# Designing a minibinder against RsbW

The target is RsbW, a serine/threonine-protein kinase from Eubacteriales. Its site is a mostly helical surface where charged side chains lie beside hydrophobic ones.

Target sequence: MLLFKKEIVGANPQMVRGLVREIMECIESWHHLEEEEDYEFRLIINELIVNGIVHGNKCFDDKVLTVIVHALDDNTISICIRDQGGGFNYREIERGIFPCDSFLLLERGRGLKIVQSICDDIKFSKNGSWISVKKSIKS

The starting binder has 63 residues: MYEKIADKILDEIRKTGKKLTDKEVFKFSMEYLKKNAGKFGVDFDDDVVRFAVQKEVFRLKDQ

Co-folded model of the target and the binder:
Amino acid sequence: MLLFKKEIVGANPQMVRGLVREIMECIESWHHLEEEEDYEFRLIINELIVNGIVHGNKCFDDKVLTVIVHALDDNTISICIRDQGGGFNYREIERGIFPCDSFLLLERGRGLKIVQSICDDIKFSKNGSWISVKKSIKS
Amino acid sequence: MYEKIADKILDEIRKTGKKLTDKEVFKFSMEYLKKNAGKFGVDFDDDVVRFAVQKEVFRLKDQ
């Protein structure tokens, strides 16, 4: 069952908080979350979106970020983030000006490490052009 | 910088004498921060605060 789908052109870090809120509202409308699960999902969603914006699309205003959330069964959620990155635009930004908010760049890679530890499964495709996370709700 | 908070959380985990899984570390850190955010002058309800603390905890525990 599709819970959330959004395609965003030129996504930037200032949008992340609002996107997390929208997605969490859809999940919570579908299934109750205990406080701990709420914080786990918020971190997962935040880090996946940031990864797609900053590391994938490199904040270019013509790139598309796709967010898809499915209920796989009564208590399992799949969160998929797809970007248009291939690694090449990120390297060009690193050689030039850093147009995006840099606080998440200082933390790069650590967020996905935490996601891997608190979800049931994480998969990557094509240089990380999309990331899929599965997580079961225990409550 | 949230490193000081993360150091304190890891100190409290070490006092338990238990070897926690990464998920248990995440839970402990969140509960500790919820109880003690006022002492550190931070807003527990701010997602940025929670995320930054967790990132520092996971960085320091792997050292």

Every structure and outcome here is computed, by modelling the complex and assessing its interface, and none is measured. Each round mutates the parent, meaning the best design so far, and all mutations are in the binder.

## The central aromatic patch

Round 1 makes F26D and R50F. Binder F26 rests against target E40, L43, I114 and I118, while binder R50 lies on target Y39, near R42. Would this variant be preferred over the parent?

Prediction: No, the parent is expected to bind far better. The variant has no reliable placement. A charge in the largely hydrophobic patch is a plausible cause, though R50F may contribute.

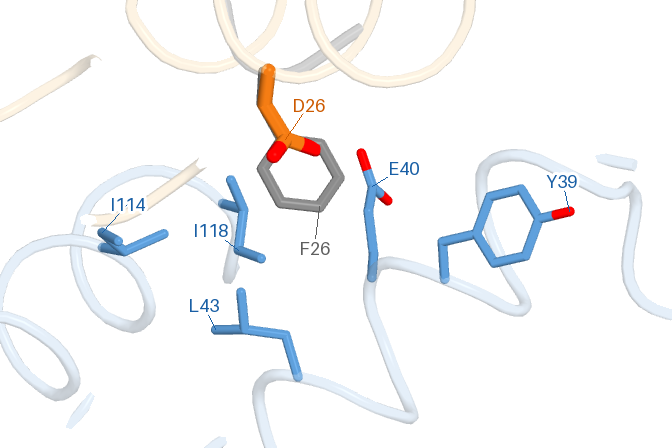
F26D is laid onto the parent's pose beside target Y39, E40, L43, I114 and I118, with the old side chain gray, the new one orange and target residues blue. Throughout, dashed lines are the polar contacts of just the one model drawn; a bond that most other predictions lack is treated as absent in the text.

Round 2 makes K27S and F51Y. Binder K27 forms a salt bridge with target E36, and binder F51 touches target R42, L43 and N46. Would these mutations hurt the binder's grip?

Prediction: No, modelled binding holds about steady, and the parent stays. S27 hydrogen-bonds to target E36, while Y51 touches target N46 and hydrogen-bonds to E47. The new bonds may offset the lost contacts.

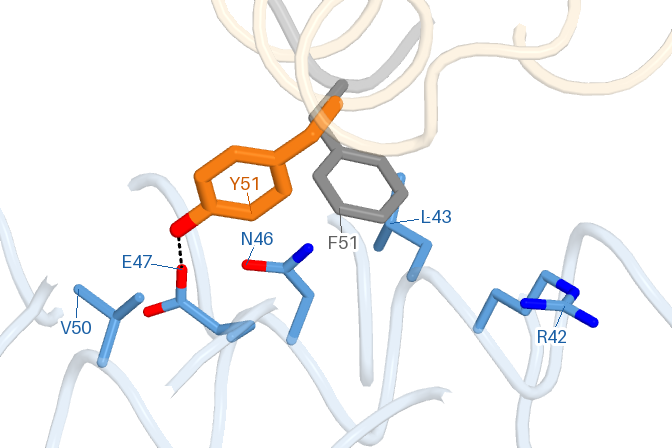
F51Y is shown with target R42, L43, N46, E47 and V50.

Round 3 makes R50K and F51I, changing the binder residues that meet target Y39 and the R42, L43 and N46 cluster, respectively. What is the impact on binding strength?

Prediction: Computed strength falls sharply, and the parent stays. No dependable bound arrangement emerges. Lysine and isoleucine preserve charge and hydrophobicity, so the flat shape of one or both original side chains may matter.

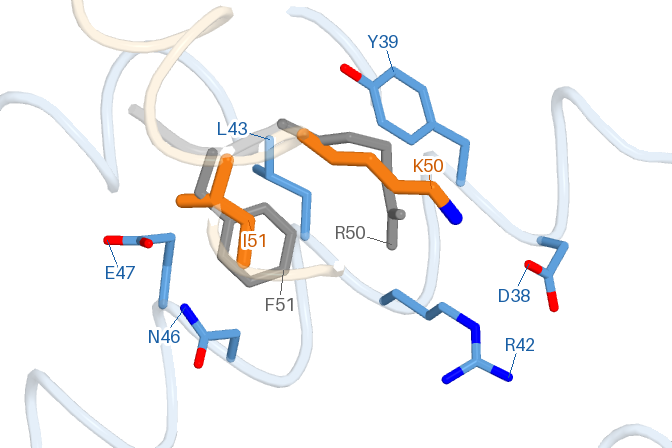
R50K and F51I appear with target Y39, R42, L43 and N46.

## The charged margins

Round 4 makes K27R and E31R. Binder K27 pairs with target E36, whereas binder E31, a turn along helix 2, has no lasting target contact. What does this do to the interaction?

Prediction: It tightens the modelled interaction, and the variant becomes the parent. R27 forms salt bridges with target E36 and E40, despite approaching positive K135, and R31 also pairs with E36. Binder D22 gains a hydrogen bond to target S117, while binder D47 loses its bridge to target R42. Together, the arginines probably complement this acidic stretch better.

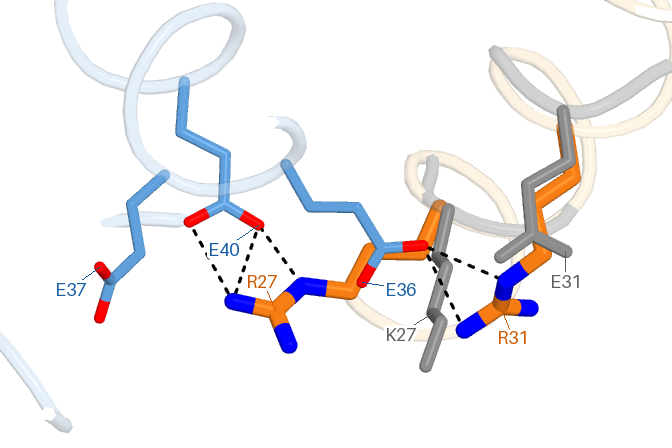
K27R and E31R are drawn with target E36, E37 and E40.

Round 5 makes R31E and D46A. Binder R31 pairs with target E36, and D46, in a binder loop, pairs with target R17. Is binding tighter, looser or the same?

Prediction: Much looser in the model, so the parent stays. Neither new residue keeps a stable target contact, and binder R27 also loses its bridge to E36. Lost charge pairing probably explains the decline, though this round cannot apportion it.

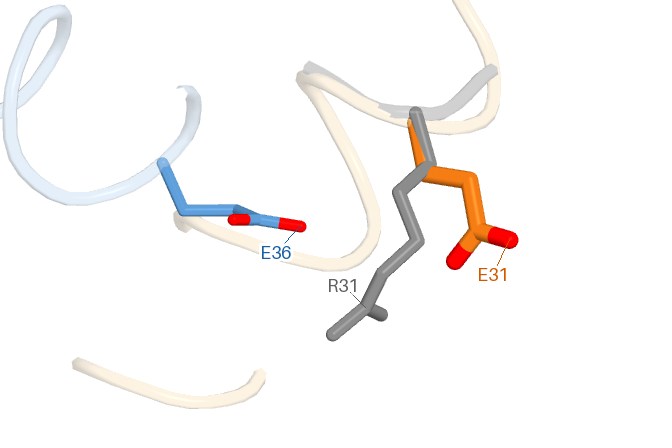
R31E is shown beside target E36.

Round 6 makes D22G and K23L in helix 2. Binder D22 touches and hydrogen-bonds to target S117, while binder K23 sits near target K135. Would this variant be preferred over the parent?

Prediction: Yes, it is expected to bind better and becomes the parent. G22 only grazes target S117 and I118, L23 settles against target E40 and I118, and binder F58 gains contact with S117. Exchanging charge repulsion for packing may help, as may freeing space beside S117.

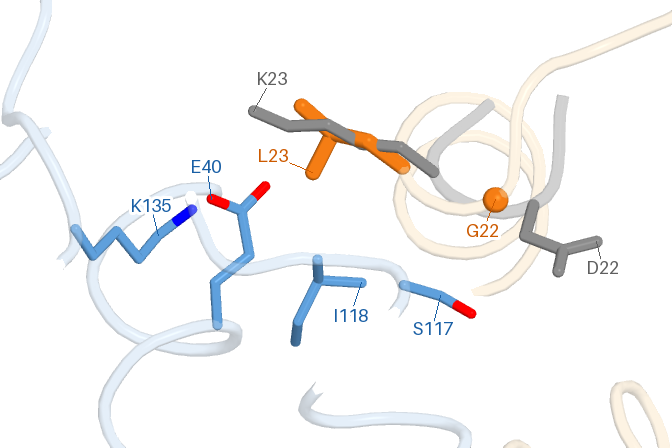
D22G and K23L appear with target E40, S117, I118 and K135.

Round 7 makes D46N and R59S. Binder D46 pairs with target R17, and binder R59 lies against the similarly charged target R110. Would these mutations hurt the grip?

Prediction: No, binding should stay about level, and the parent is retained. N46 loses the bridge and S59 only brushes R110. Binder K55 and E56 gain bridges to target E107 and R110, respectively, which may compensate.

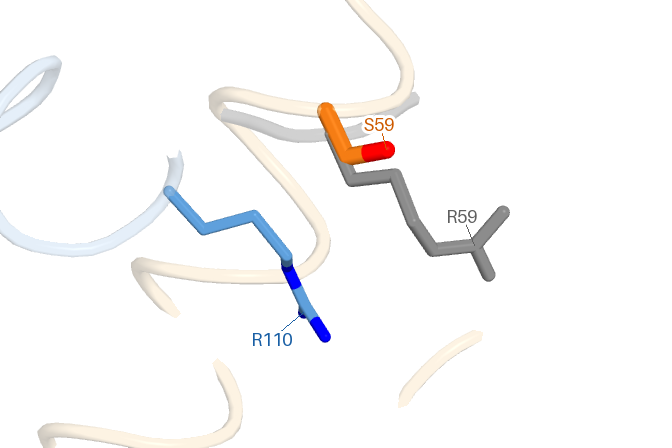
R59S is drawn beside target R110.

## The surface around target Y39

Round 8 makes F44D and V48A. F44, in the binder loop, rests on target Y39, while binder V48 skims target R17. How is binding strength affected?

Prediction: Computed strength decreases, and the parent stays. Neither replacement maintains target contact, although binder M30 and F51 pick up some packing. Losing the ring against Y39 is the likelier cause, since V48 has little contact to give up.

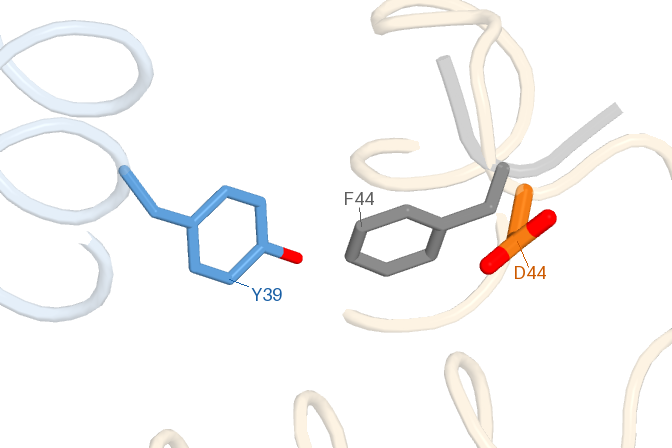
F44D is shown with target Y39.

Round 9 makes F44V and R50Y. Both original binder residues lean on target Y39, with R50 also close to target R42. What happens to the interaction?

Prediction: It loosens greatly in the model, and the parent stays. V44 hardly reaches Y39, Y50 still lies against it, and binder Q54 loses contact with target L43. Poorer packing may outweigh a regained bridge between binder D47 and target R42.

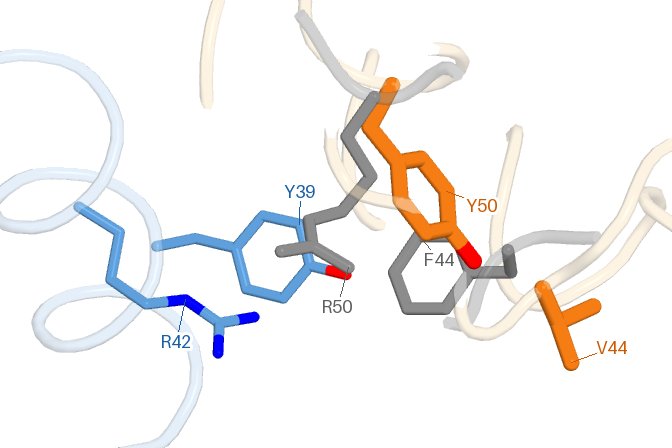
F44V and R50Y appear with target Y39 and R42.

Round 10 makes F26Y and R50M. Binder F26 sits among target Y39, E40, L43, I114 and I118, and binder R50 also touches Y39. Is binding tighter, looser or the same?

Prediction: Far looser as computed, so the parent stays. Y26 keeps most of the packing and hydrogen-bonds to the backbone of Y39, but M50 has no lasting target contact, and binder L23 leaves target E40. The cost could come from accommodating the hydroxyl, losing the arginine, or both.

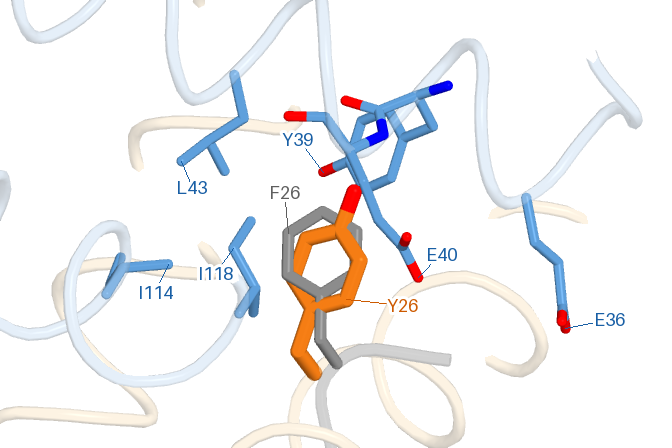
F26Y is drawn among target Y39, E40, L43, I114 and I118.

## The face of binder helix 2

Round 11 makes F26Y and R27M. Binder F26 occupies the patch around target L43, and binder R27 bridges to target E36 and E40. Would this variant be preferred over the parent?

Prediction: No, the parent is expected to bind far better. The variant cannot be placed with confidence. Methionine cannot form salt bridges, but serine at position 27 is tolerated in round 2, in an earlier parent, so the tyrosine may share responsibility.

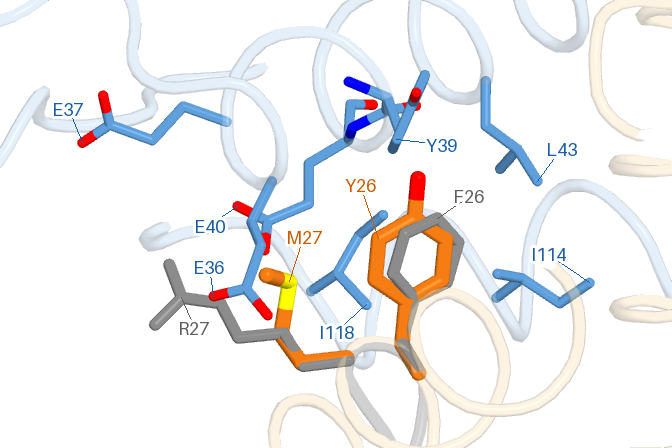
F26Y and R27M are laid onto the parent's pose near target E36, Y39, E40, L43, I114 and I118.

Round 12 makes G22D and R27K. Binder G22 lightly touches target S117 and I118, while binder R27 pairs with target E36 and E40. Would these mutations hurt the grip?

Prediction: Yes, modelled binding weakens greatly, and the parent stays. The variant's position on the target is uncertain. Undoing parts of rounds 4 and 6 may be costly, but the starting binder docks with both residues, so contacts do not fully explain this result.

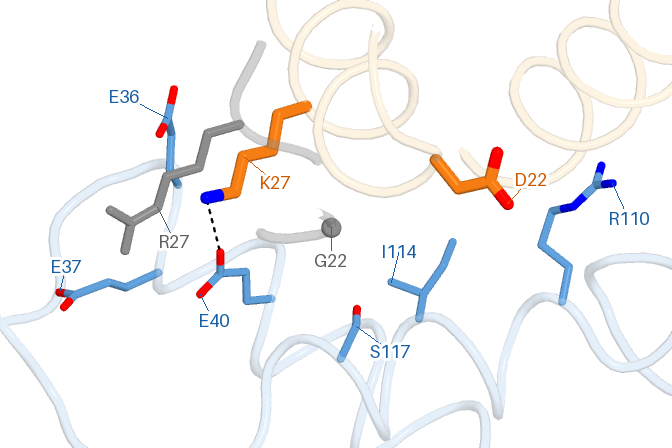
G22D and R27K are shown with target E36, E40, I114 and S117.

Round 13 makes R31Y and R50L. Binder R31 bridges to target E36, and binder R50 rests on target Y39. What is the impact on binding strength?

Prediction: Computed strength drops steeply, and the parent stays. Y31 hydrogen-bonds to E36, L50 still touches Y39, and binder D47 regains its bridge to target R42. Neutral contacts seem to be poor substitutes for one or both arginines.

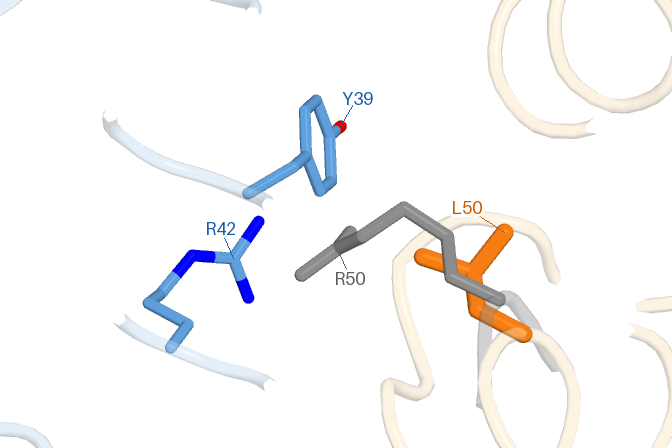
R50L appears beside target Y39 and R42.

## Binder helix 1 and the interface rim

Round 14 makes D7E and G22D. Binder D7 has no regular target contact, and binder G22 grazes target S117 and I118. What does this do to the interaction?

Prediction: It loosens the modelled interaction, and the parent stays. D22 recovers its hydrogen bond to S117, but binder F58 loses contact with that serine. Since E7 stays off the target, the aspartate is the likelier cause, suggesting that an added hydrogen bond need not repay disturbed packing.

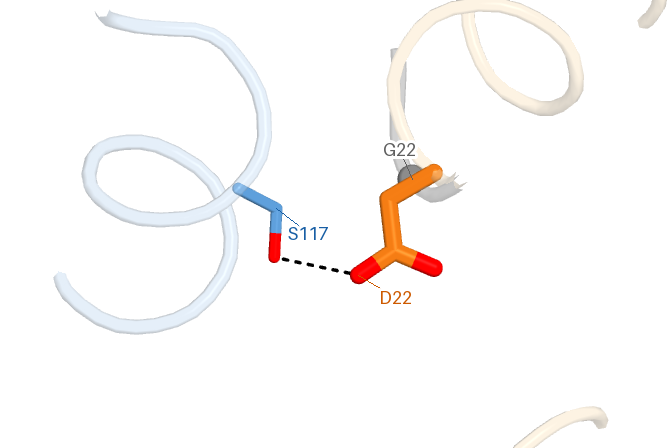
G22D is drawn with target S117.

Round 15 makes K4L and V48L. Binder K4 makes no sustained target contact, and binder V48 just reaches target R17. Is binding tighter, looser or the same?

Prediction: About the same in the model, so the parent stays. L4 remains off the target and L48 still only skims R17, which probably explains the lack of effect.

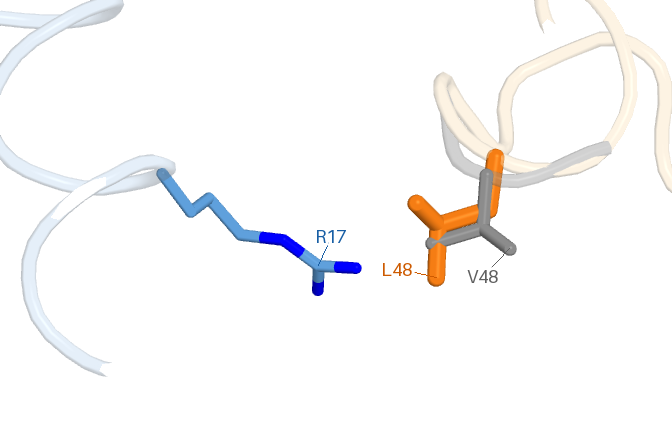
V48L is shown near target R17.

Round 16 makes F44A and D46Y in the binder loop, where F44 meets target Y39 and D46 pairs with target R17. Would this variant be preferred over the parent?

Prediction: No, the parent is expected to bind far better. No trustworthy placement is found, perhaps because the loop gives up its ring at position 44 and its charge at 46 together.

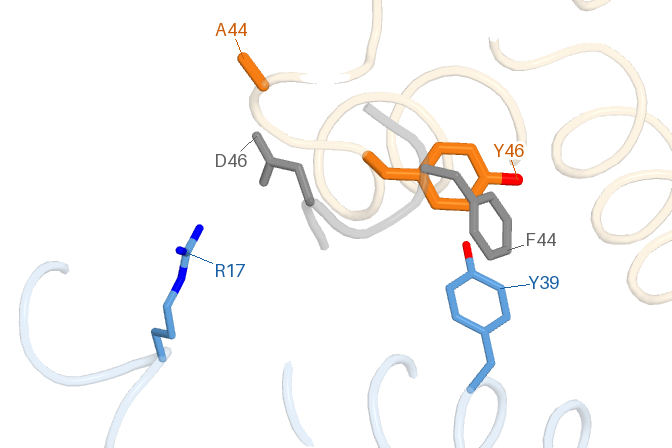
F44A and D46Y appear with target R17 and Y39.

## What the RsbW surface wants

The best design comes from round 6 and carries D22G, K23L, K27R and E31R. It is predicted to bind far better than the start, with a confidently modelled interface.

Final sequence: MYEKIADKILDEIRKTGKKLTGLEVFRFSMRYLKKNAGKFGVDFDDDVVRFAVQKEVFRLKDQ

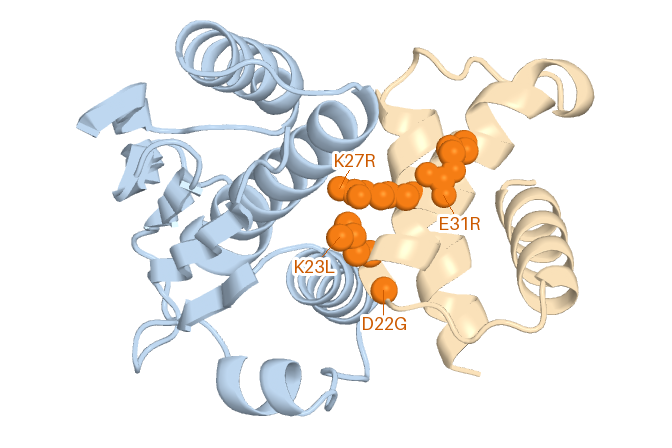
The whole final complex shows the target in pale blue and the binder in pale orange, with side chains that differ from the start as orange spheres.

The predictions favor a binder with an aromatic center: F26 against target L43, I114 and I118, F44 against target Y39, and a ring at position 51 near target N46. They also favor keeping binder R50 beside Y39, despite the nearby positive target R42. Every variant replacing it fares far worse, though always alongside another mutation.

Around that center, the predictions favor arginines at binder positions 27 and 31 for the acidic stretch at target E36 and E40, and glycine at 22 with leucine at 23 near target S117 and I118. Binder positions 4, 46, 48 and 59 each tolerate a substitution without predicted gain.

Because the mutations come in pairs, these individual preferences remain inferences. On that basis, avoid aspartate or tyrosine at binder position 26, small side chains at 44, and acidic ones at 22 or 31.